User: The target is arginyl-tRNA synthetase from a Flavobacteriaceae bacterium, possibly just one domain of it.

Target sequence: MLRNVSYKNEKQELEINELVGKPFGLFKRIKEGGVGSGKLLITKADKDIENLLILDHNLNYCNIEMRPNGIIVYFRVLLETYAIIIPYYKLVIFKVDAQEYTLNIDQKFVKIKVKGKGNHGFFRRIMEQKAIDYDKYKIN

Starting antibody Fv, numbered sequentially along each chain (H: heavy, L: light, target residues unprefixed): VH: EVQLQQSGAELVRPGASVKLSCTASGFSFTFDVIHWVKQRPEQGLEWIGRIFPEIGRTRYAPKFQDKATITADTSSNTAYLQLSSLTSEDTAVYYCTRGDLNLDNTKEYWGQGTTLTVSS VL: DIQMTQTTSSLSASLGDRVTISCRASQDISNNLNWYQQKPDGTVKLLIYYTNKLQSGVPSRFSGSGSGTDYSLTISNLEQEDIATYFCQQNKLYPFTFGGGTKLEIK

A model of the two together, with the target as the first chain:
Amino acid sequence: MLRNVSYKNEKQELEINELVGKPFGLFKRIKEGGVGSGKLLITKADKDIENLLILDHNLNYCNIEMRPNGIIVYFRVLLETYAIIIPYYKLVIFKVDAQEYTLNIDQKFVKIKVKGKGNHGFFRRIMEQKAIDYDKYKIN
Amino acid sequence: EVQLQQSGAELVRPGASVKLSCTASGFSFTFDVIHWVKQRPEQGLEWIGRIFPEIGRTRYAPKFQDKATITADTSSNTAYLQLSSLTSEDTAVYYCTRGDLNLDNTKEYWGQGTTLTVSS
Amino acid sequence: DIQMTQTTSSLSASLGDRVTISCRASQDISNNLNWYQQKPDGTVKLLIYYTNKLQSGVPSRFSGSGSGTDYSLTISNLEQEDIATYFCQQNKLYPFTFGGGTKLEIK
């Protein structure tokens, strides 16, 4: 789900919370090394996302926020902030090489270049949450 | 080309242990789910369990909980199935598979199978 | 455990025919039903997932249907390469379980 999140919108916040859960509490954010990634570079994406990214001549950086039931990928286009909201059950992560990940969402994708052990560790933590969610409905 | 290549046929005696391997080429294991499946000649397919290789998280069918151990080595793109205290009931072909079965954009791949024979 | 039953163990049909292979679950599996093809050489591939969704690269002559406990695989316009054993599998609850298989032969 792609949304413009530049302005506070209570209806949109409820929609996002239904898809991926409410933000984690402050304790989890501090103790577990935070629930957000550092700065990441988008190298390629599907057409609708690339059409937005082309409008900005700066490097296409993003940040990822972890939620209980999914992730949110934030990126800026000029003065506006966009979000890709991805439930874990729709998320597939491929590691294309040592520094590049592909996030697949149904039939769409975003390729992201990742630097630093902290950001690679964040992707491992996403995978841990996805694995928990994968099992959640198959046990009983 | 994406492939899962499994280790060769094994002939072992009852009471022994064996470790079967499944190596990926053409992709990285890191964020995949790897399943192991048993097939006996007169019986159908049995799901043994699965692993998330990057995090080492496993799940087993109850029947295999005390029989099988699934591990992975992401540096070699290899998953392993270890079977212990072998009996004639362990004689089967063992397959590894790759793919998330619930996603439209994930193609599922199967290895060629490894024949295990447990004989006195 | 959820039992998966394929009452027909073998079928014989002619090239160009339309065949239907049945699969029944011991309880509701809410469309969490996959179909696999195993060729005589042992090669296995996924054909259909989530009851009726074709895996990438699978010919459109394969289709799936069903709900609740009753599911079927339909193969239209049979071709020589369709000689195989077909298995259903549920992935609603652990442990995942397979049907006993239906062997398809072409006259």

All structures and binding changes here are computed predictions, not measurements.

Give a verdict on H:Arg50His/H:Asp104Thr/L:Phe96Tyr: is predicted binding tighter, looser or the same? H:Arg50 forms a salt bridge with Asp135, L:Phe96 rests against Lys138, and H:Asp104 has no stable contact.

Expert: Looser, and the model cannot place the mutant reliably. Histidine is shorter than arginine and mostly uncharged, so a lost salt bridge is plausible, but the three swaps cannot be separated.

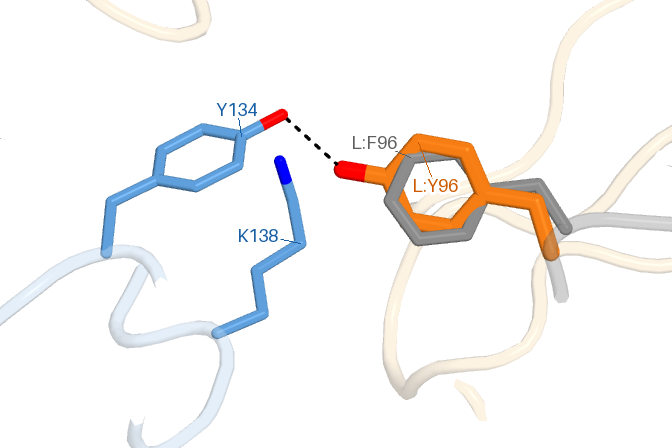
L:Phe96Tyr near Tyr134 and Lys138, with the old side chain gray, the new one orange and target residues blue. In every panel, a dashed line is a polar contact in that particular model; the text counts only contacts that most of the models share.

User: Consider H:Leu103Tyr, in CDR-H3, where the leucine grazes Tyr89. Does it raise, lower or preserve predicted binding?

Expert: It roughly preserves it. The new ring lies more fully against Tyr89, but that brings no clear gain, so the starting design remains the current lead.

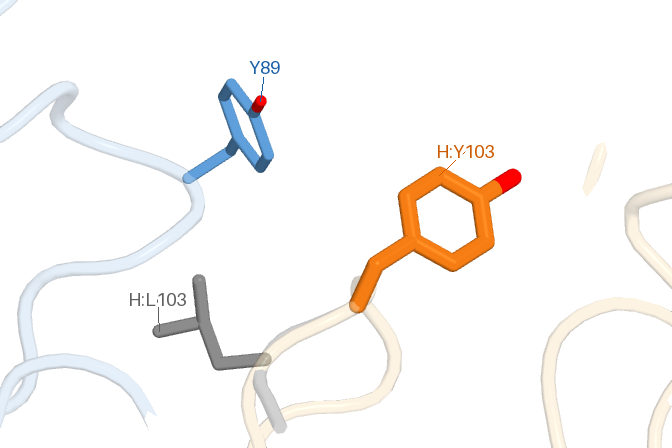
H:Leu103Tyr beside Tyr89, with the old binder overlaid on the new pose.

User: H:Thr30, in CDR-H1, just brushes Lys95. Choose one label for the predicted effect of H:Thr30Ile: beneficial, detrimental or neutral.

Expert: Neutral, and it is not kept. Isoleucine also only skims Lys95, so the extra hydrophobic surface seems to find little to bury itself against.

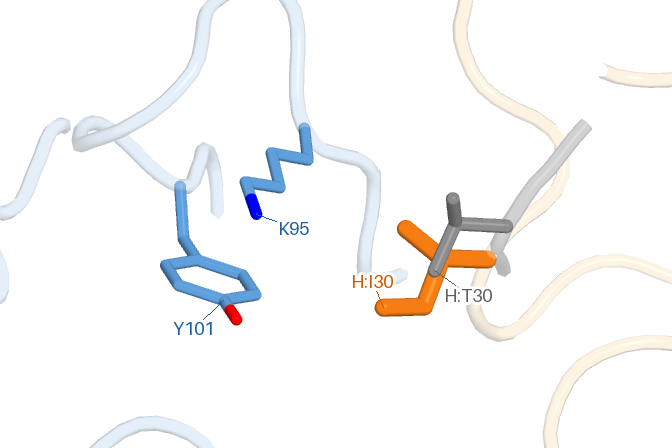
H:Thr30Ile with Lys95 and Tyr101.

User: H:Arg50Glu replaces the CDR-H2 arginine that pairs with Asp135. Is the prediction tighter, looser or the same?

Expert: Looser, with no dependable pose. The swap puts a negative charge where a positive one faced Asp135, probably turning attraction into repulsion.

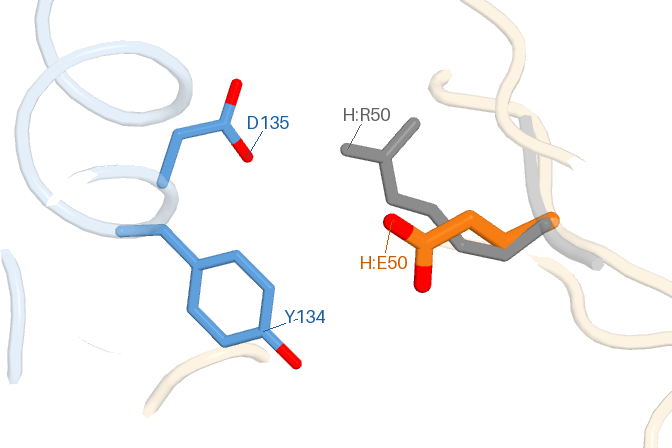
H:Arg50Glu with Tyr134 and Asp135.

User: Consider H:Phe31Leu/H:Asn102Asp/L:Tyr94Met. H:Phe31 nestles among Ile93, Lys95, Tyr101 and Met127, while H:Asn102 has no lasting contact. L:Tyr94 lies against Asp135 and Lys138, hydrogen-bonding to the former and pairing backbones with the latter. What happens to predicted binding?

Expert: It drops sharply, and the docking becomes uncertain. Two well-connected aromatic rings go at once, and either loss, or the added charge, could be responsible.

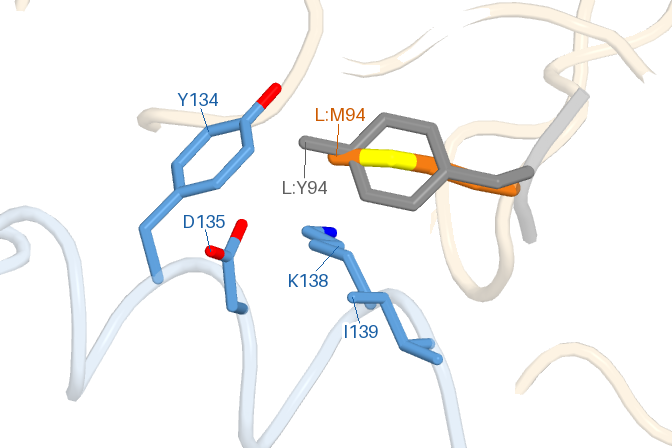
L:Tyr94Met with Tyr134, Asp135, Lys138 and Ile139.

User: Which label fits L:Tyr94Ser alone, replacing that CDR-L3 tyrosine against Asp135 and Lys138?

Expert: Strongly detrimental in the prediction, with no trustworthy complex. Serine keeps a hydroxyl but has neither the reach nor the broad face of tyrosine. Its backbone could in principle still pair with Lys138, so the side chain itself appears essential.

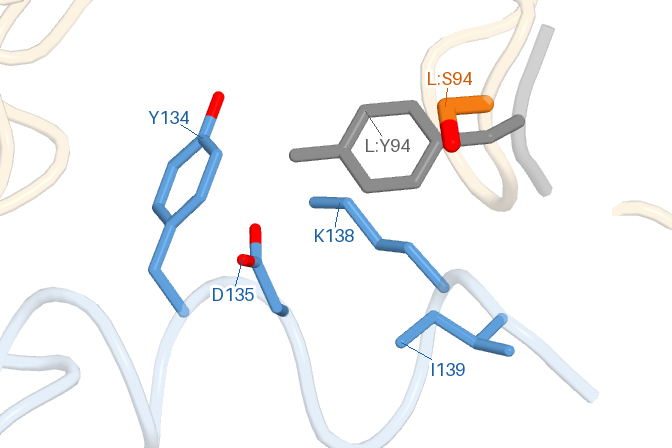
L:Tyr94Ser overlaid on the earlier pose, with Tyr134, Asp135, Lys138 and Ile139.

User: H:Phe52, in CDR-H2, sits against Ala131 and Tyr134. What is the verdict on H:Phe52Pro?

Expert: Far looser, the model predicts, and it settles on no convincing arrangement. Proline likely leaves that patch of the target helix uncovered, and may also distort the loop that presents H:Arg50 and H:Arg57 to Asp135.

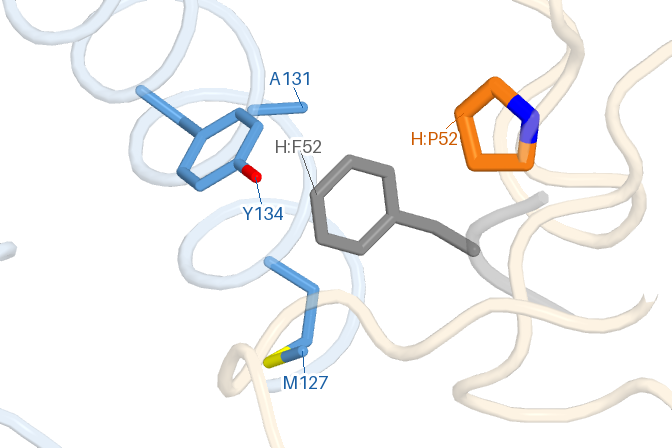
H:Phe52Pro with Met127, Ala131 and Tyr134.

User: Consider H:Arg50Leu/H:Ile55Asp/L:Phe96Tyr, whose original residues meet Asp135, Glu128 and Lys138, respectively. Does it raise, lower or preserve expected binding?

Expert: It lowers it greatly, leaving the pose unresolved. Leucine cannot make the salt bridge, and aspartate brings negative charge toward Glu128. Both could hurt, and the part played by L:Phe96Tyr is unknown.

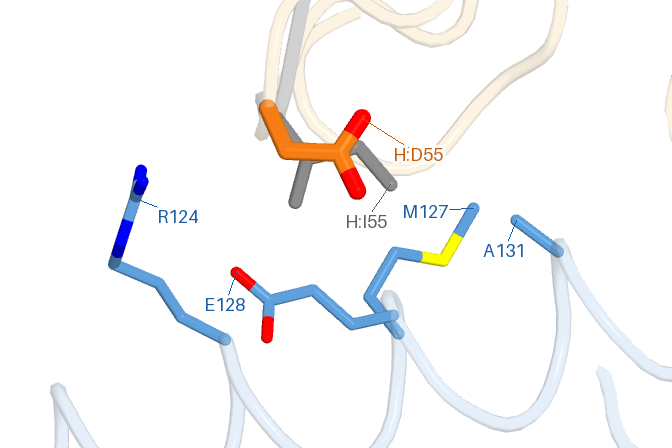
H:Ile55Asp overlaid on the earlier pose, with Arg124, Met127, Glu128 and Ala131.

User: Choose a label for H:Phe31Leu/H:Asn105Arg/L:Tyr94Phe. H:Phe31 contacts Ile93, Lys95, Tyr101 and Met127, H:Asn105 has no regular partner, and L:Tyr94 holds Asp135 and Lys138.

Expert: Strongly detrimental, as modelled, with no reliable placement. Phenylalanine keeps the ring at L:94 but lacks the hydroxyl to bond with Asp135. With two other swaps present, this does not prove that the hydroxyl is required.

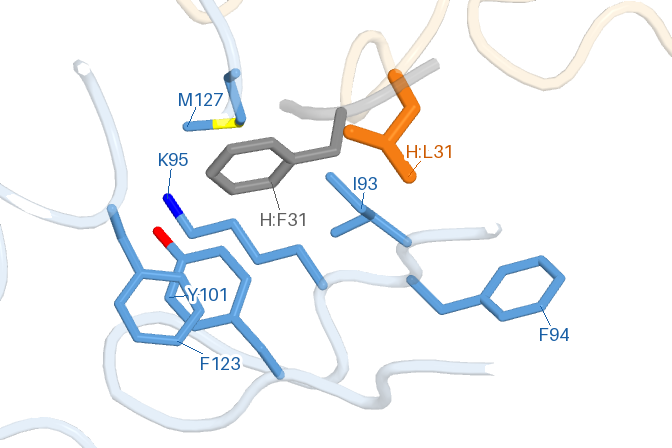
H:Phe31Leu with Ile93, Phe94, Lys95, Tyr101, Phe123 and Met127.

User: Give a verdict on H:Leu103Tyr/L:Leu93Thr/L:Tyr94Ser. H:Leu103 grazes Tyr89, both light-chain residues lean on Lys138, and L:Tyr94 also bonds to Asp135.

Expert: Predicted binding is far looser, and the pose is in doubt. L:Tyr94Ser does comparable damage alone, so it could account for this and mask any effect of L:Leu93Thr.

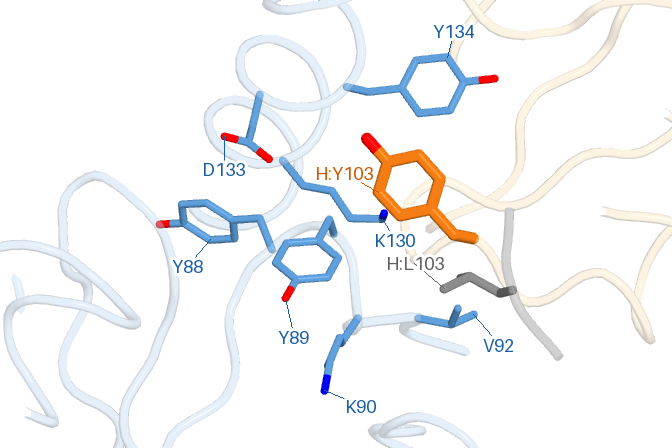
H:Leu103Tyr overlaid on the earlier pose, with nearby residues including Tyr89, Val92, Lys130 and Tyr134.

User: Consider H:Arg59Met, where the CDR-H2 arginine lies against Ile139. Does predicted binding rise, fall or hold?

Expert: It rises, and this mutant becomes the current lead. Methionine keeps the Ile139 contact, and H:Leu101 now reaches Met127. This arginine had no salt bridge to lose, and a flexible, uncharged chain probably suits a hydrophobic neighbor better.

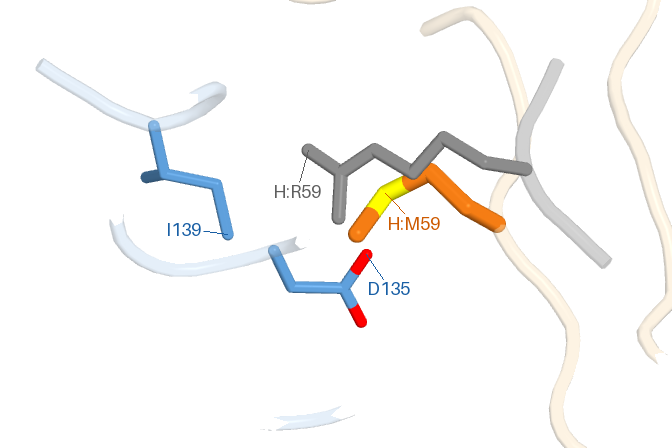
H:Arg59Met with Asp135 and Ile139.

User: H:Lys107, in CDR-H3, makes no consistent contact with the target. Is H:Lys107Arg expected to be beneficial, detrimental or neutral?

Expert: Neutral, so the current lead stands. Arginine keeps the positive charge and likewise finds no steady partner.

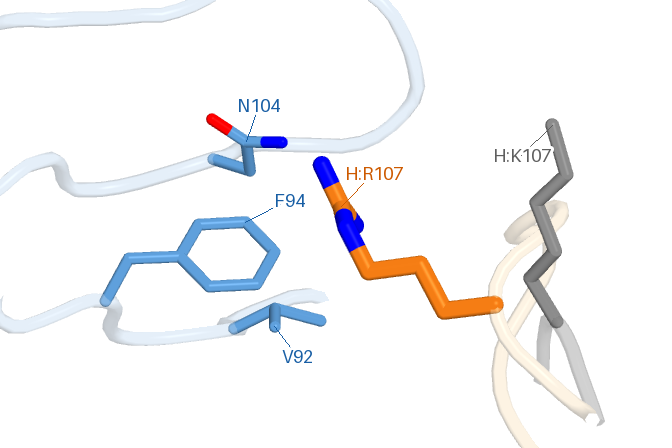
H:Lys107Arg with Val92, Phe94 and Asn104, the old binder overlaid on the new pose.

User: In the current lead, H:Arg57 touches Ile132 and forms a salt bridge with Asp135, H:Asp104 skims Tyr89, and L:Tyr94 still holds Asp135 and Lys138. Is H:Arg57Tyr/H:Asp104Tyr/L:Tyr94His tighter, looser or the same?

Expert: Far looser by prediction, with no credible docking. Two partners of Asp135 change together, which may undo the polar network around it, though no single swap can be blamed.

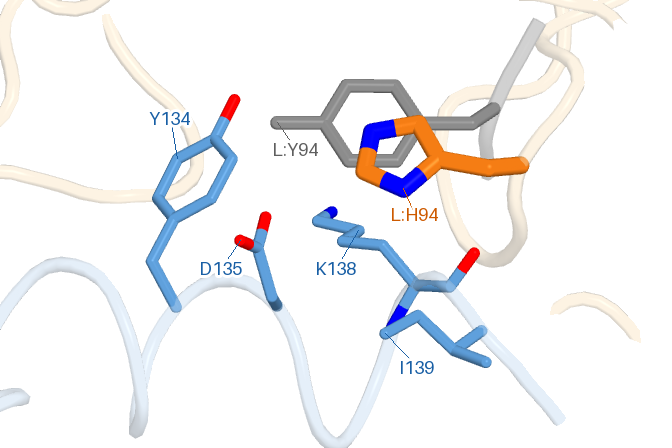
L:Tyr94His with Tyr134, Asp135, Lys138 and Ile139.

User: Consider H:Ile55Asp by itself. The CDR-H2 isoleucine now rests on Met127 and Glu128. What does the swap do to predicted binding?

Expert: It lowers it steeply, and the model finds no secure fit. Aspartate probably sacrifices hydrophobic contact and repels Glu128. This swap could also suffice to explain the earlier triple mutant containing it.

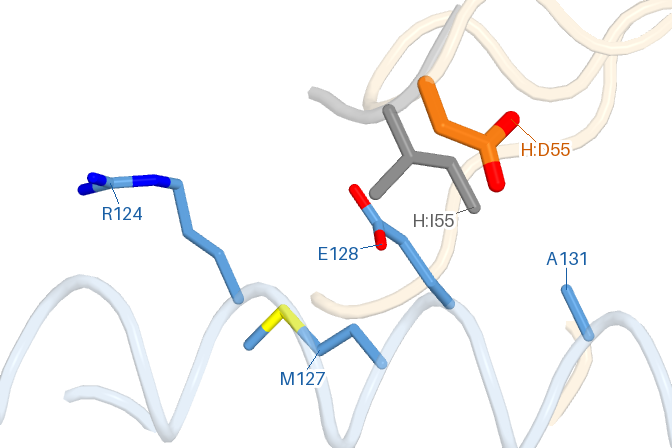
H:Ile55Asp with Arg124, Met127, Glu128 and Ala131.

User: Choose a label for H:Leu103Tyr/H:Lys107Arg/L:Gln55His. In the current lead H:Leu103 lies against Tyr134, while H:Lys107 and the CDR-L2 residue L:Gln55 have no stable contacts.

Expert: Strongly beneficial in the prediction, and all three swaps enter the current lead. H:Tyr103 only brushes Val92, and the other two still have no steady partner. The interface shifts elsewhere: H:Thr30 gains Phe94, H:Phe31 trades Tyr101 for Lys130, H:Leu101 moves from Met127 to Tyr134, and H:Glu54 loses its salt bridge with Arg124.

The new side chains' own contacts do not explain the gain, which may come from the loops reseating. Both heavy-chain swaps were neutral alone, H:Leu103Tyr on the starting design, but L:Gln55His is never isolated, so none can take the credit.

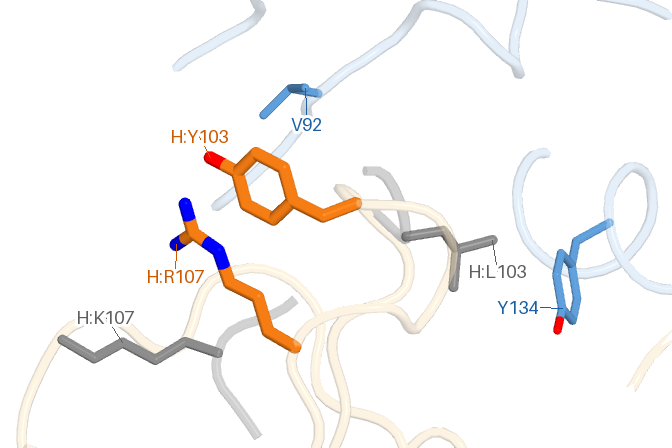
H:Leu103Tyr and H:Lys107Arg with Val92 and Tyr134.

User: Give a verdict on H:Arg57Gly/H:Tyr103Leu/L:Tyr94Gln. H:Arg57 meets Ile132 and Asp135, H:Tyr103 lightly touches Val92, and L:Tyr94 holds Asp135 and Lys138.

Expert: Far looser, as computed, and the placement is unreliable. Glycine removes a salt bridge and glutamine removes the ring, so the hold on Asp135 likely suffers. The reversion at H:103 cannot be judged separately.

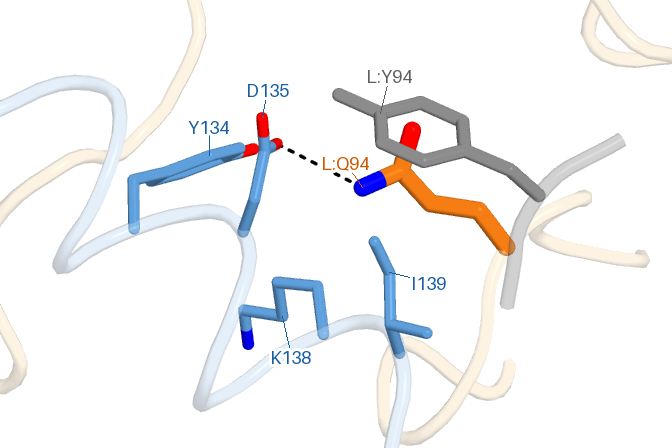
L:Tyr94Gln with Tyr134, Asp135, Lys138 and Ile139.

User: Consider H:Phe31Tyr/L:Asn91Glu/L:Tyr94His. H:Phe31 sits among Ile93, Met127 and Lys130, L:Asn91 has a backbone hydrogen bond with Lys138, and L:Tyr94 holds Asp135 and Lys138. Does it raise, lower or preserve predicted binding?

Expert: It lowers it greatly, with no well-defined complex. Histidine may be too short to stand in for tyrosine, in line with every other mutant at L:94, although the accompanying swaps could contribute.

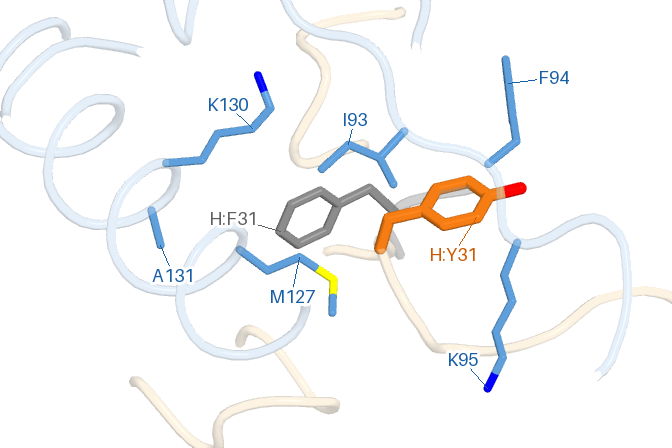
H:Phe31Tyr with Ile93, Phe94, Lys95, Met127, Lys130 and Ala131.

User: Which design is best overall, and what does this target want from a binder?

Expert: The best carries H:Arg59Met/H:Leu103Tyr/H:Lys107Arg/L:Gln55His. It is predicted to bind far better than the start, with moderate confidence in the modelled interface.

Final sequence: VH: EVQLQQSGAELVRPGASVKLSCTASGFSFTFDVIHWVKQRPEQGLEWIGRIFPEIGRTMYAPKFQDKATITADTSSNTAYLQLSSLTSEDTAVYYCTRGDLNYDNTREYWGQGTTLTVSS VL: DIQMTQTTSSLSASLGDRVTISCRASQDISNNLNWYQQKPDGTVKLLIYYTNKLHSGVPSRFSGSGSGTDYSLTISNLEQEDIATYFCQQNKLYPFTFGGGTKLEIK

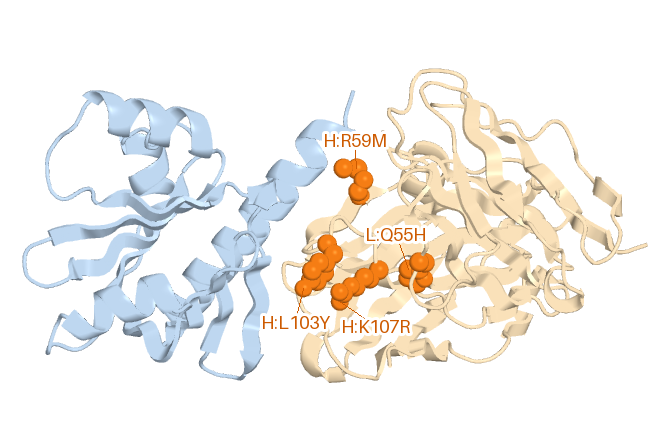
The whole final complex, with the target pale blue, the binder pale orange and side chains that differ from the start as orange spheres.

The predictions favor a firm hold on Asp135 and Lys138. Asp135 takes salt bridges from H:Arg50 and H:Arg57 and a hydrogen bond from L:Tyr94, which joins L:Asn91, L:Leu93 and L:Phe96 around Lys138. Single swaps support a positive charge at H:50 and tyrosine at L:94, while the case for H:Arg57 rests on contacts and combined swaps.

Along the helical surface from Met127 to Tyr134, they favor hydrophobic side chains: an aromatic ring at H:52, isoleucine at H:55 and leucine at H:101. H:Phe31 links that surface to Ile93 on a target strand and looks worth keeping, though it is never changed alone. In the final model, H:Asn102 also hydrogen-bonds to the Ile93 backbone, and H:Asn105 to Tyr134.

The predicted gains come from methionine in place of arginine at H:59, and from H:Tyr103, H:Arg107 and L:His55 as a set. The changes to avoid are acidic residues facing Asp135 or Glu128, proline at H:52 and replacement of L:Tyr94.